# Minibinder design against a Gemmataceae carrier domain-containing protein

Target sequence: MSSYAVYVGVGLLVSLYLLAKWRRRMFEEQFPPISDAEFLALCTPGTDPKVALKVRRIVADHFAVEYERVYPSTRFIEDLGAD

Starting binder: SPPEAAEAALEALESLPPEQLKQIMGSFDNPMDFIFAVMAELGPDDDDEEFTDKLYEKVIRLVVRVLKEDQ

In silico complex, binder last:
């Protein structure tokens, strides 16, 4: 087995790591931290604040993202990488 | 709502055809708005925090399932 295949495999792993770092930086720039009050202000009018903040917490825990960066407009697949 | 009623309503929601769920969810601007509406309707008692958290988690998983089927 040639050493060429090992170098290609390592290069692919490094590229995937760098892509993951880039996506994390893009998420952090798109979703700067906001308070609960700011989050609620962005919610659709008539939203129950107790429900909204509970959803915020459970979404943050479920997707392992920073609570303060969860917005009412956060997309589960595109922004949070839901599998 | 009492816990049994909330579970029955969620089971009914989960048994809807996927295309009908996509249509309903698509009437909301964001997936989180759908979850807000569903949880407001289910109205689980705050007394049992463990049960309530599980109910929220099930609704979140339903939404993820529907969104992934929309590829």
């Amino acid at each position: 087995m040639s050493s060429y295949a090992v170098y290609v495999g390592v290069g692919l792993l490094v590229s995937l790591y760098l892509l993951a770092k880039w996506r994390r930086r893009m998420f952090e720039e798109q979703f700067p931290p906001i308070s609960d009050a700011e989050f609620l202000a962005l919610c659709t009018p008539g939203t129950d604040p107790k429900v909204a903040l509970k959803v915020r917490r459970i979404v943050a825990d479920h997707f392992a993202v920073e609570y303060e960066r969860v917005y009412p407009s956060t997309r589960f697949i595109e922004d949070l990488g839901a599998d | 709502s009492p816990p049994e009623a909330a579970e029955a309503a969620l089971e009914a929601l989960e048994s809807l055809p996927p295309e009908q769920l996509k249509q309903i969810m698509g009437s909301f601007d964001n997936p989180m708005d759908f979850i807000f509406a569903v949880m407001a309707e289910l109205g689980p008692d705050d007394d049992d925090e463990e049960f309530t958290d599980k109910l929220y988690e099930k609704v979140i998983r339903l939404v993820v399932r529907v969104l992934k089927e929309d590829q």

Every structure and binding outcome here comes from prediction, and none has been measured.

## The hydrophobic face and its rim

The first variant changes the binder's methionine 32 to tryptophan, glutamate 49 to tyrosine and leucine 67 to methionine. Met32 rests against target Val55, Tyr71, Pro72 and Phe76, and Leu67 against target Ile77. For binding, the combination is predicted to be detrimental. Trp32 reaches target Phe39, Val59 and Val70, but binder Asp53 loses its salt bridge to target Arg57, suggesting that the bulky ring shifts the fit.

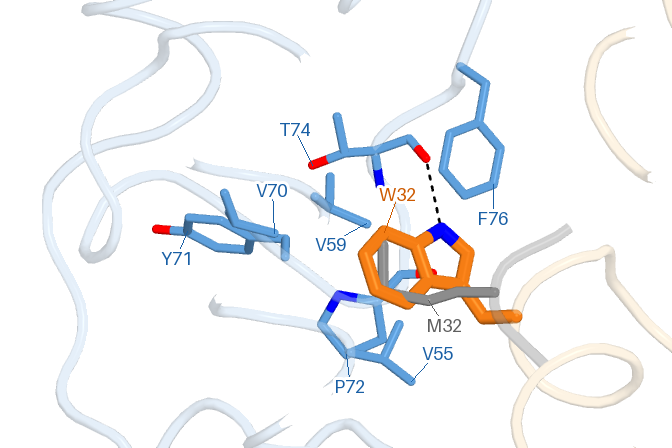
Methionine 32 to tryptophan near target Val55, Pro72 and Phe76, with the old side chain gray, the new orange and target residues blue. In every panel, a dashed line is a polar contact in that particular model; the text counts only contacts that most of the models share.

The next changes are aspartate 33 to glutamate, glutamate 49 to aspartate and valine 64 to alanine. Asp33 hydrogen-bonds to target Thr44, while Val64 meets target Phe63 and Ala82. The prediction: probable large impairment. Glu33 keeps the bond but Ala64 only grazes the target, so lost packing is a plausible cause.

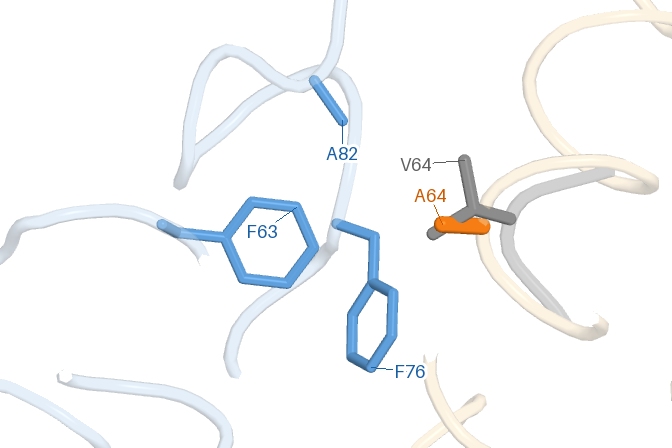
Valine 64 to alanine near target Phe63, Phe76 and Ala82.

## Around target Lys54, Arg57 and His62

Asparagine 30 to glutamine comes with aspartate 33 to proline, threonine 52 to aspartate and aspartate 53 to asparagine. Asp53 forms salt bridges with target Lys54 and Arg57. This set is expected to weaken binding greatly. Asn53 manages only a hydrogen bond to target Lys54, and Pro33 loses target Thr44. Both polar losses may matter.

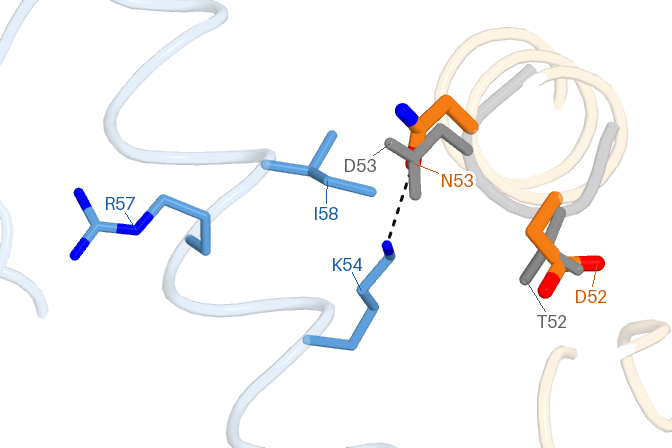
Aspartate 53 to asparagine and threonine 52 to aspartate near target Lys54, Arg57 and Ile58.

On binder helix 4, a variant changes glutamate 57 to leucine, arginine 61 to glutamate and leucine 67 to phenylalanine. Glu57 and Arg61 both contact target His62. Prediction places it about level with the current lead, still the starting design, and it is not kept. Leu57 lies against target Ile58 and His62, perhaps offsetting the fainter contacts of Glu61 and Phe67.

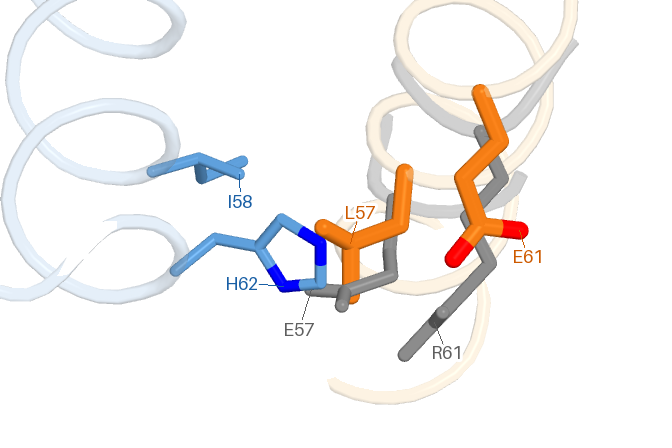
Glutamate 57 to leucine and arginine 61 to glutamate near target Ile58 and His62.

Glutamate 49 to isoleucine, aspartate 53 to arginine and glutamate 57 to aspartate alter the acids facing target Lys54, Arg57 and His62. The variant is modelled as strongly affinity-lowering. Arg53 pairs with target Asp61 instead, and Asp57 loses the hydrogen bond to target His62. A positive charge probably suits this basic patch poorly.

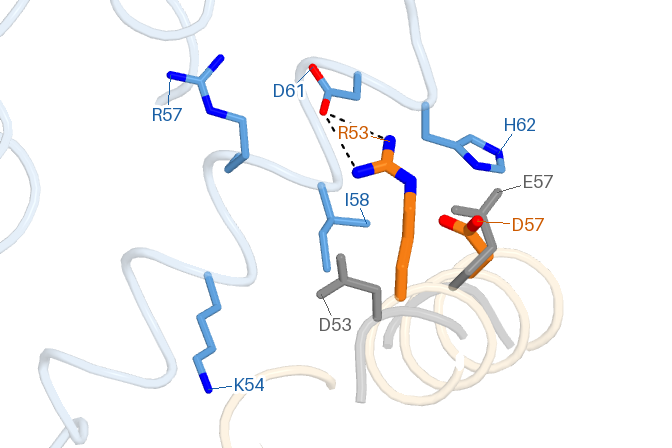
Aspartate 53 to arginine and glutamate 57 to aspartate near target Lys54, Arg57, Asp61 and His62.

## From target Val55 to Phe76 and Ile77

Glutamate 57 to aspartate now accompanies isoleucine 60 to alanine, leucine 67 to glutamine and lysine 68 to glutamate. Ile60 sits against target Ile58, Val59 and His62, and Lys68 against target Asp83. For binding, the predicted effect is severely detrimental. No reliable bound arrangement emerges, so lost hydrophobic bulk and charge repulsion are only candidate explanations.

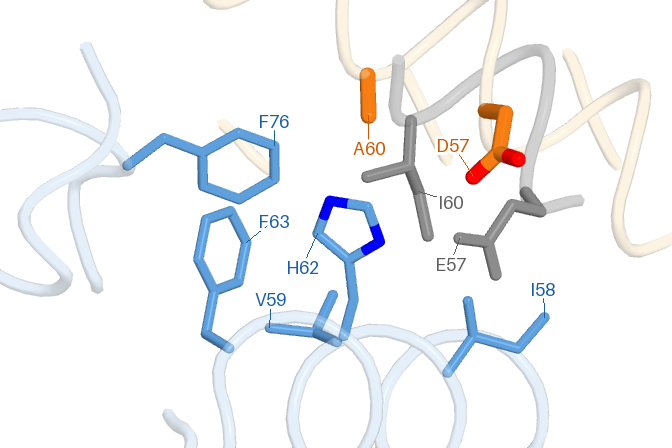
Isoleucine 60 to alanine and glutamate 57 to aspartate, with target Ile58, Val59 and His62.

Another variant combines proline 31 to arginine, aspartate 33 to glycine, valine 63 to phenylalanine and leucine 67 to isoleucine. The original residues meet target Thr44, Phe76 and Ile77. The computed verdict: probable major impairment. The binder cannot be placed with confidence. Glycine might loosen its helix 3, or phenylalanine might crowd the interface.

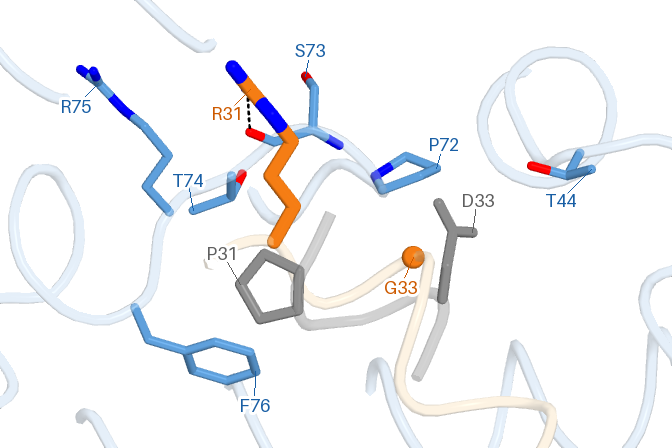
Proline 31 to arginine and aspartate 33 to glycine, with target Thr44, Pro72 and Phe76.

Next come alanine 9 to arginine, methionine 39 to leucine and arginine 61 to lysine. Ala9 has no stable contact, Met39 brushes target Val51, and Arg61 leans on target His62. These changes are expected to improve binding, and all three enter the current lead. Their own contacts hardly differ and do not explain the gain, although elsewhere binder Thr52, Val64 and Lys68 pick up target Lys54, Phe76 and Ile77, respectively.

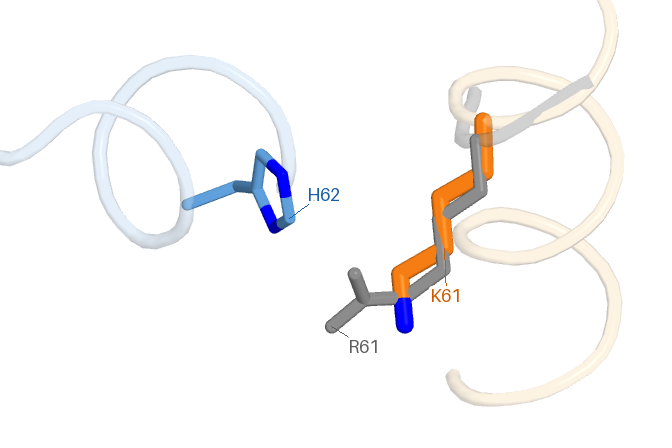
Arginine 61 to lysine beside target His62.

## Binder helix 3 and the loop before it

Asparagine 30 to phenylalanine joins aspartate 33 to threonine and valine 64 to alanine. Asn30 touches target Ser73, Asp33 bonds to target Thr44, and Val64 meets target Phe76 and Ala82. Prediction places the variant far below the current lead. All three replacements make only glancing contact, so the damage may be shared.

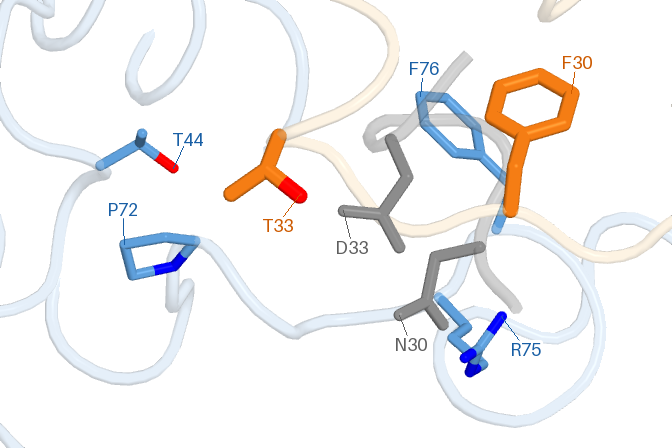
Asparagine 30 to phenylalanine and aspartate 33 to threonine near target Thr44 and Arg75, with the old binder overlaid on the new pose.

The following variant changes isoleucine 35 to leucine, phenylalanine 36 to tyrosine and leucine 67 to lysine. Phe36 nestles among target Cys43, Thr47, Ala52 and Val55, while Ile35 and Leu67 both touch target Phe76. It is modelled as sharply affinity-lowering, with no dependable docking. Burying a hydroxyl or a charge in these largely nonpolar sites could be costly.

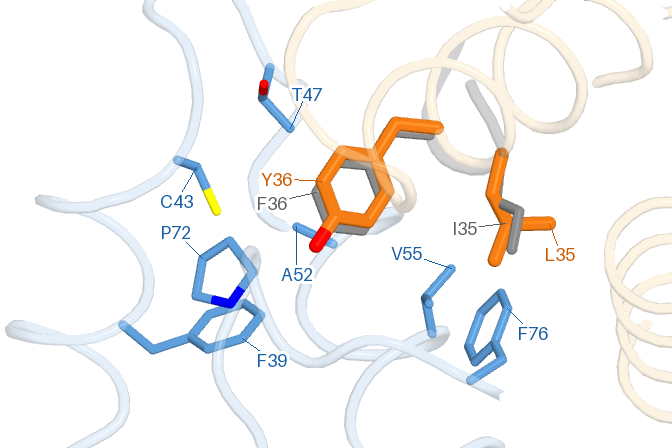
Phenylalanine 36 to tyrosine and isoleucine 35 to leucine, with target Cys43, Ala52, Val55 and Phe76.

Asparagine 30 to tryptophan is combined with isoleucine 35 to valine, threonine 52 to glutamine and valine 63 to phenylalanine. The old residues contact target Ser73, Val55, Lys54 and Phe76, respectively. For binding, the set is predicted to be highly detrimental. Trp30 adds target Pro72 and Gln52 hydrogen-bonds to target Lys54, but Phe63 finds no steady partner, possibly because it is too large for the site.

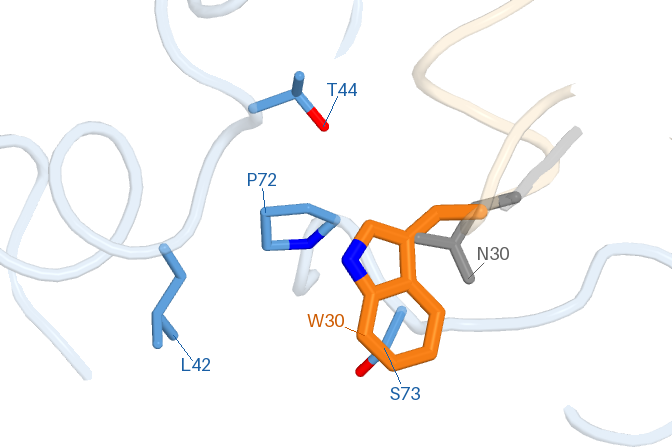
Asparagine 30 to tryptophan near target Pro72 and Ser73.

## Along binder helix 4

A further variant changes proline 31 to glycine, tyrosine 56 to alanine and lysine 68 to serine. Tyr56 spans target Val51, Lys54, Val55 and Ile58, Pro31 meets target Phe76, and Lys68 holds target Ile77 and Asp83. The prediction: probable large impairment. Each smaller residue merely skims the target, which points to lost packing.

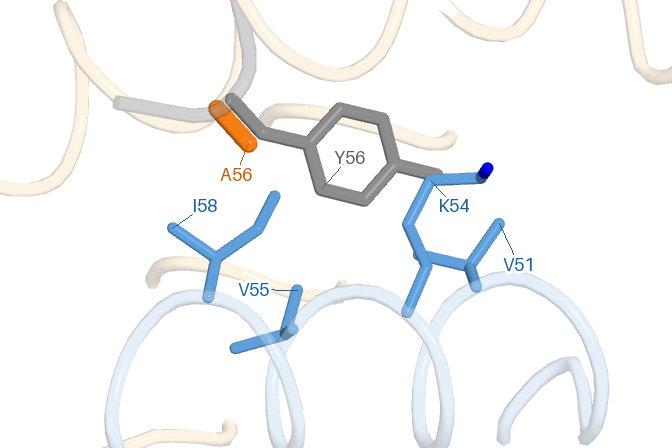
Tyrosine 56 to alanine near target Val51, Lys54, Val55 and Ile58.

Tyrosine 56 to isoleucine, glutamate 57 to serine, valine 64 to leucine and lysine 68 to arginine alter a stripe touching target Val51, His62, Phe76 and Asp83. They are expected to weaken binding. Ile56 keeps much of the tyrosine's packing and Leu64 stays engaged, but Ser57 and Arg68 lose their predecessors' hydrogen bonds, which may account for the decline.

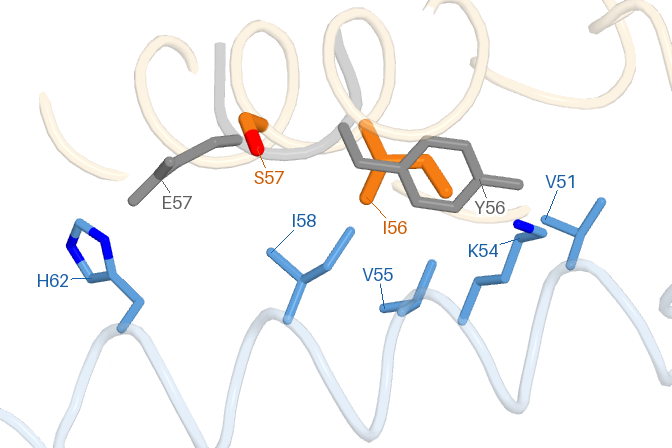
Tyrosine 56 to isoleucine and glutamate 57 to serine near target Val55, Ile58 and His62.

Leucine 39 to lysine comes with leucine 67 to lysine and glutamine 71 to tyrosine. Of these, only Leu67 makes firm contact, with target Phe76 and Ile77. Computation ranks the variant far below the current lead. Lys39 reaches target Val51, but Lys67 loses target Phe76. Charged side chains probably match these nonpolar surfaces poorly.

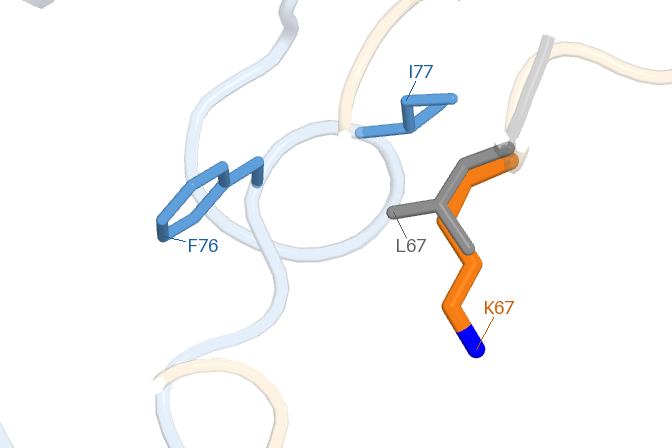
Leucine 67 to lysine near target Phe76 and Ile77.

Phenylalanine 36 to tryptophan accompanies tyrosine 56 to alanine, valine 64 to alanine and glutamine 71 to alanine. Both original aromatics contact target Val55, and Val64 contacts target Phe76. The variant is modelled as strongly affinity-lowering, and its position on the target is uncertain. Crowding on helix 3 and lost packing on helix 4 are both plausible.

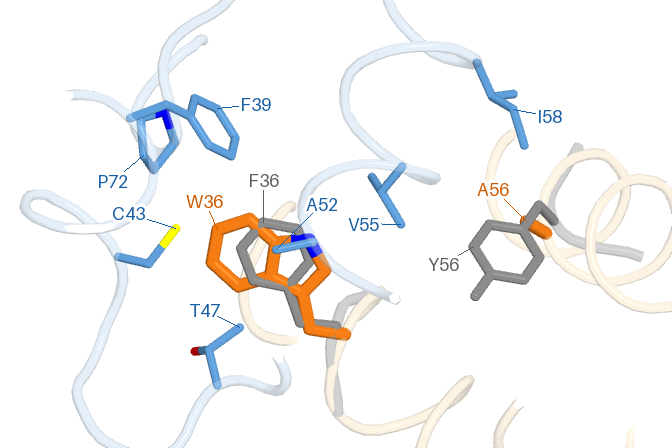
Phenylalanine 36 to tryptophan and tyrosine 56 to alanine, with target Phe39, Val55 and Ile58.

## The target loops around Thr44, Pro72 and Ala82

The next changes are asparagine 30 to serine, aspartate 33 to glutamate, isoleucine 35 to threonine and glutamate 57 to leucine. The outgoing residues touch target Ser73, Thr44, Val55 with Phe76, and His62, respectively. For binding, the combination is predicted to be beneficial, and all four join the current lead. Ser30 hydrogen-bonds to the backbone of target Pro72, and Glu33 to both backbone and side chain of target Thr44, which binder Asp29 also engages. Thr35 keeps target Val55, and Leu57 covers target Ile58 and His62. The added hydrogen bonds may help, but no change is isolated, and Glu33 and Leu57 each appeared earlier without a gain.

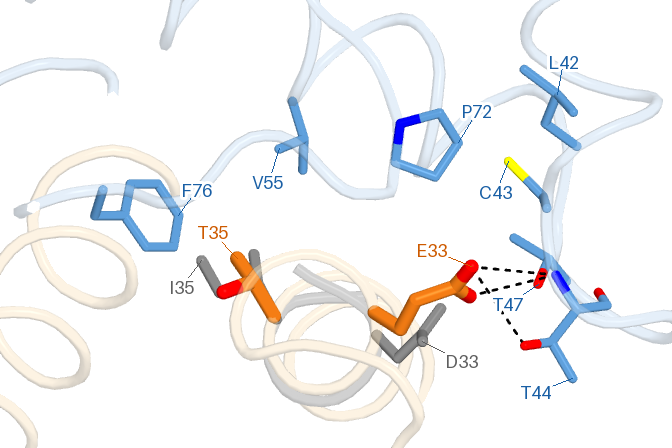
Aspartate 33 to glutamate and isoleucine 35 to threonine near target Thr44, Val55 and Phe76.

Serine 30 to alanine comes with methionine 32 to phenylalanine and leucine 67 to glutamate. Ser30 bonds to target Pro72, while Met32 and Leu67 both rest on target Phe76. The computed verdict: probable major impairment. Phe32 packs extensively, but Ala30 loses the hydrogen bond and Glu67 leaves target Phe76 and Ile77. Those losses may outweigh anything the ring adds.

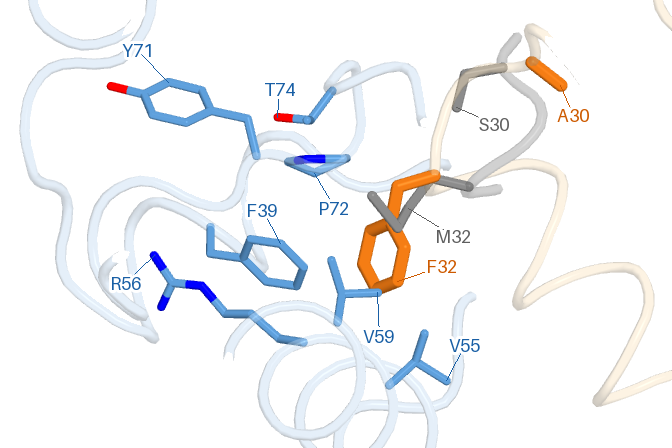
Methionine 32 to phenylalanine and serine 30 to alanine near target Val55, Val59, Pro72 and Thr74.

Serine 30 to glutamate, valine 64 to histidine and leucine 67 to alanine replace residues touching target Pro72, Phe76, Ile77 and Ala82. They are expected to weaken binding greatly. Glu30 gains a salt bridge to target Arg75 but gives up the backbone bond, His64 meets target Phe63 and Phe76, and Ala67 scarcely reaches target Ile77. The new charge pair apparently cannot compensate.

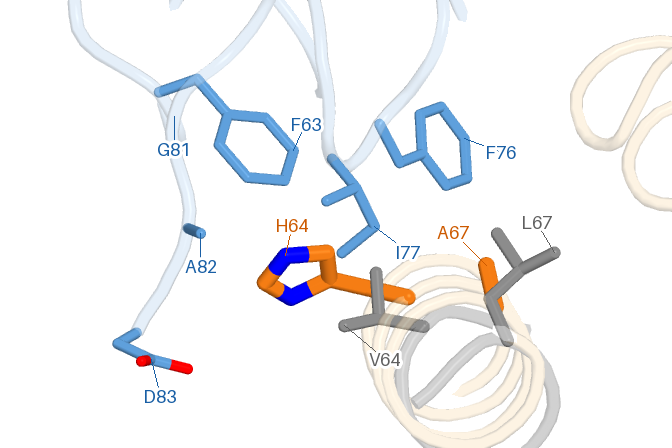
Valine 64 to histidine and leucine 67 to alanine near target Phe63, Phe76 and Ile77.

## The whole interface

The best design carries Arg9, Leu39 and Lys61 from one variant and Ser30, Glu33, Thr35 and Leu57 from another. It is predicted to bind far better than the start, with a confidently modelled interface.

Final binder: SPPEAAEARLEALESLPPEQLKQIMGSFDSPMEFTFAVLAELGPDDDDEEFTDKLYLKVIKLVVRVLKEDQ

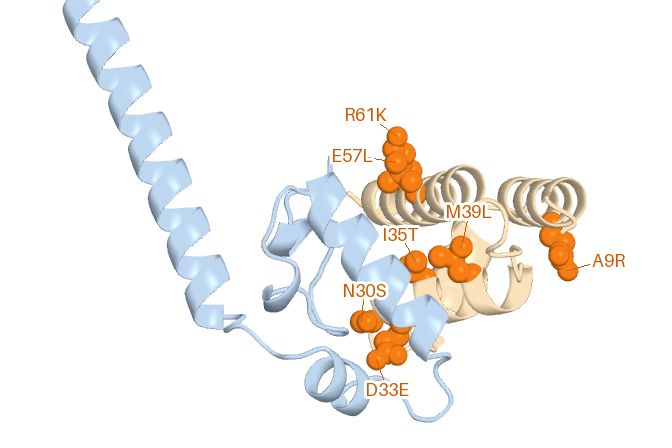
The final complex, with the target pale blue, the binder pale orange and side chains that differ from the start as orange spheres.

Because changes always came in groups, preferences at single positions are inferences. The predictions favor a hydrophobic center, with binder Met32 against target Pro72 and Phe76, Phe36 and Tyr56 around target Val55, and Ile60 on target Ile58. Moderately sized nonpolar side chains, as in binder Val63, Val64 and Leu67, suit the surface around target Phe76.

At the rim, they favor a small hydrogen-bond donor at binder position 30, an acid at 33 for target Thr44, aspartate at 53 for target Lys54 and Arg57, and lysine at 68 for target Asp83. They disfavor alanine at binder positions 56, 60 or 64, larger rings at 36, aromatics at 32 or 63, loss of the negative charge at 53, and small, polar or charged residues at 67.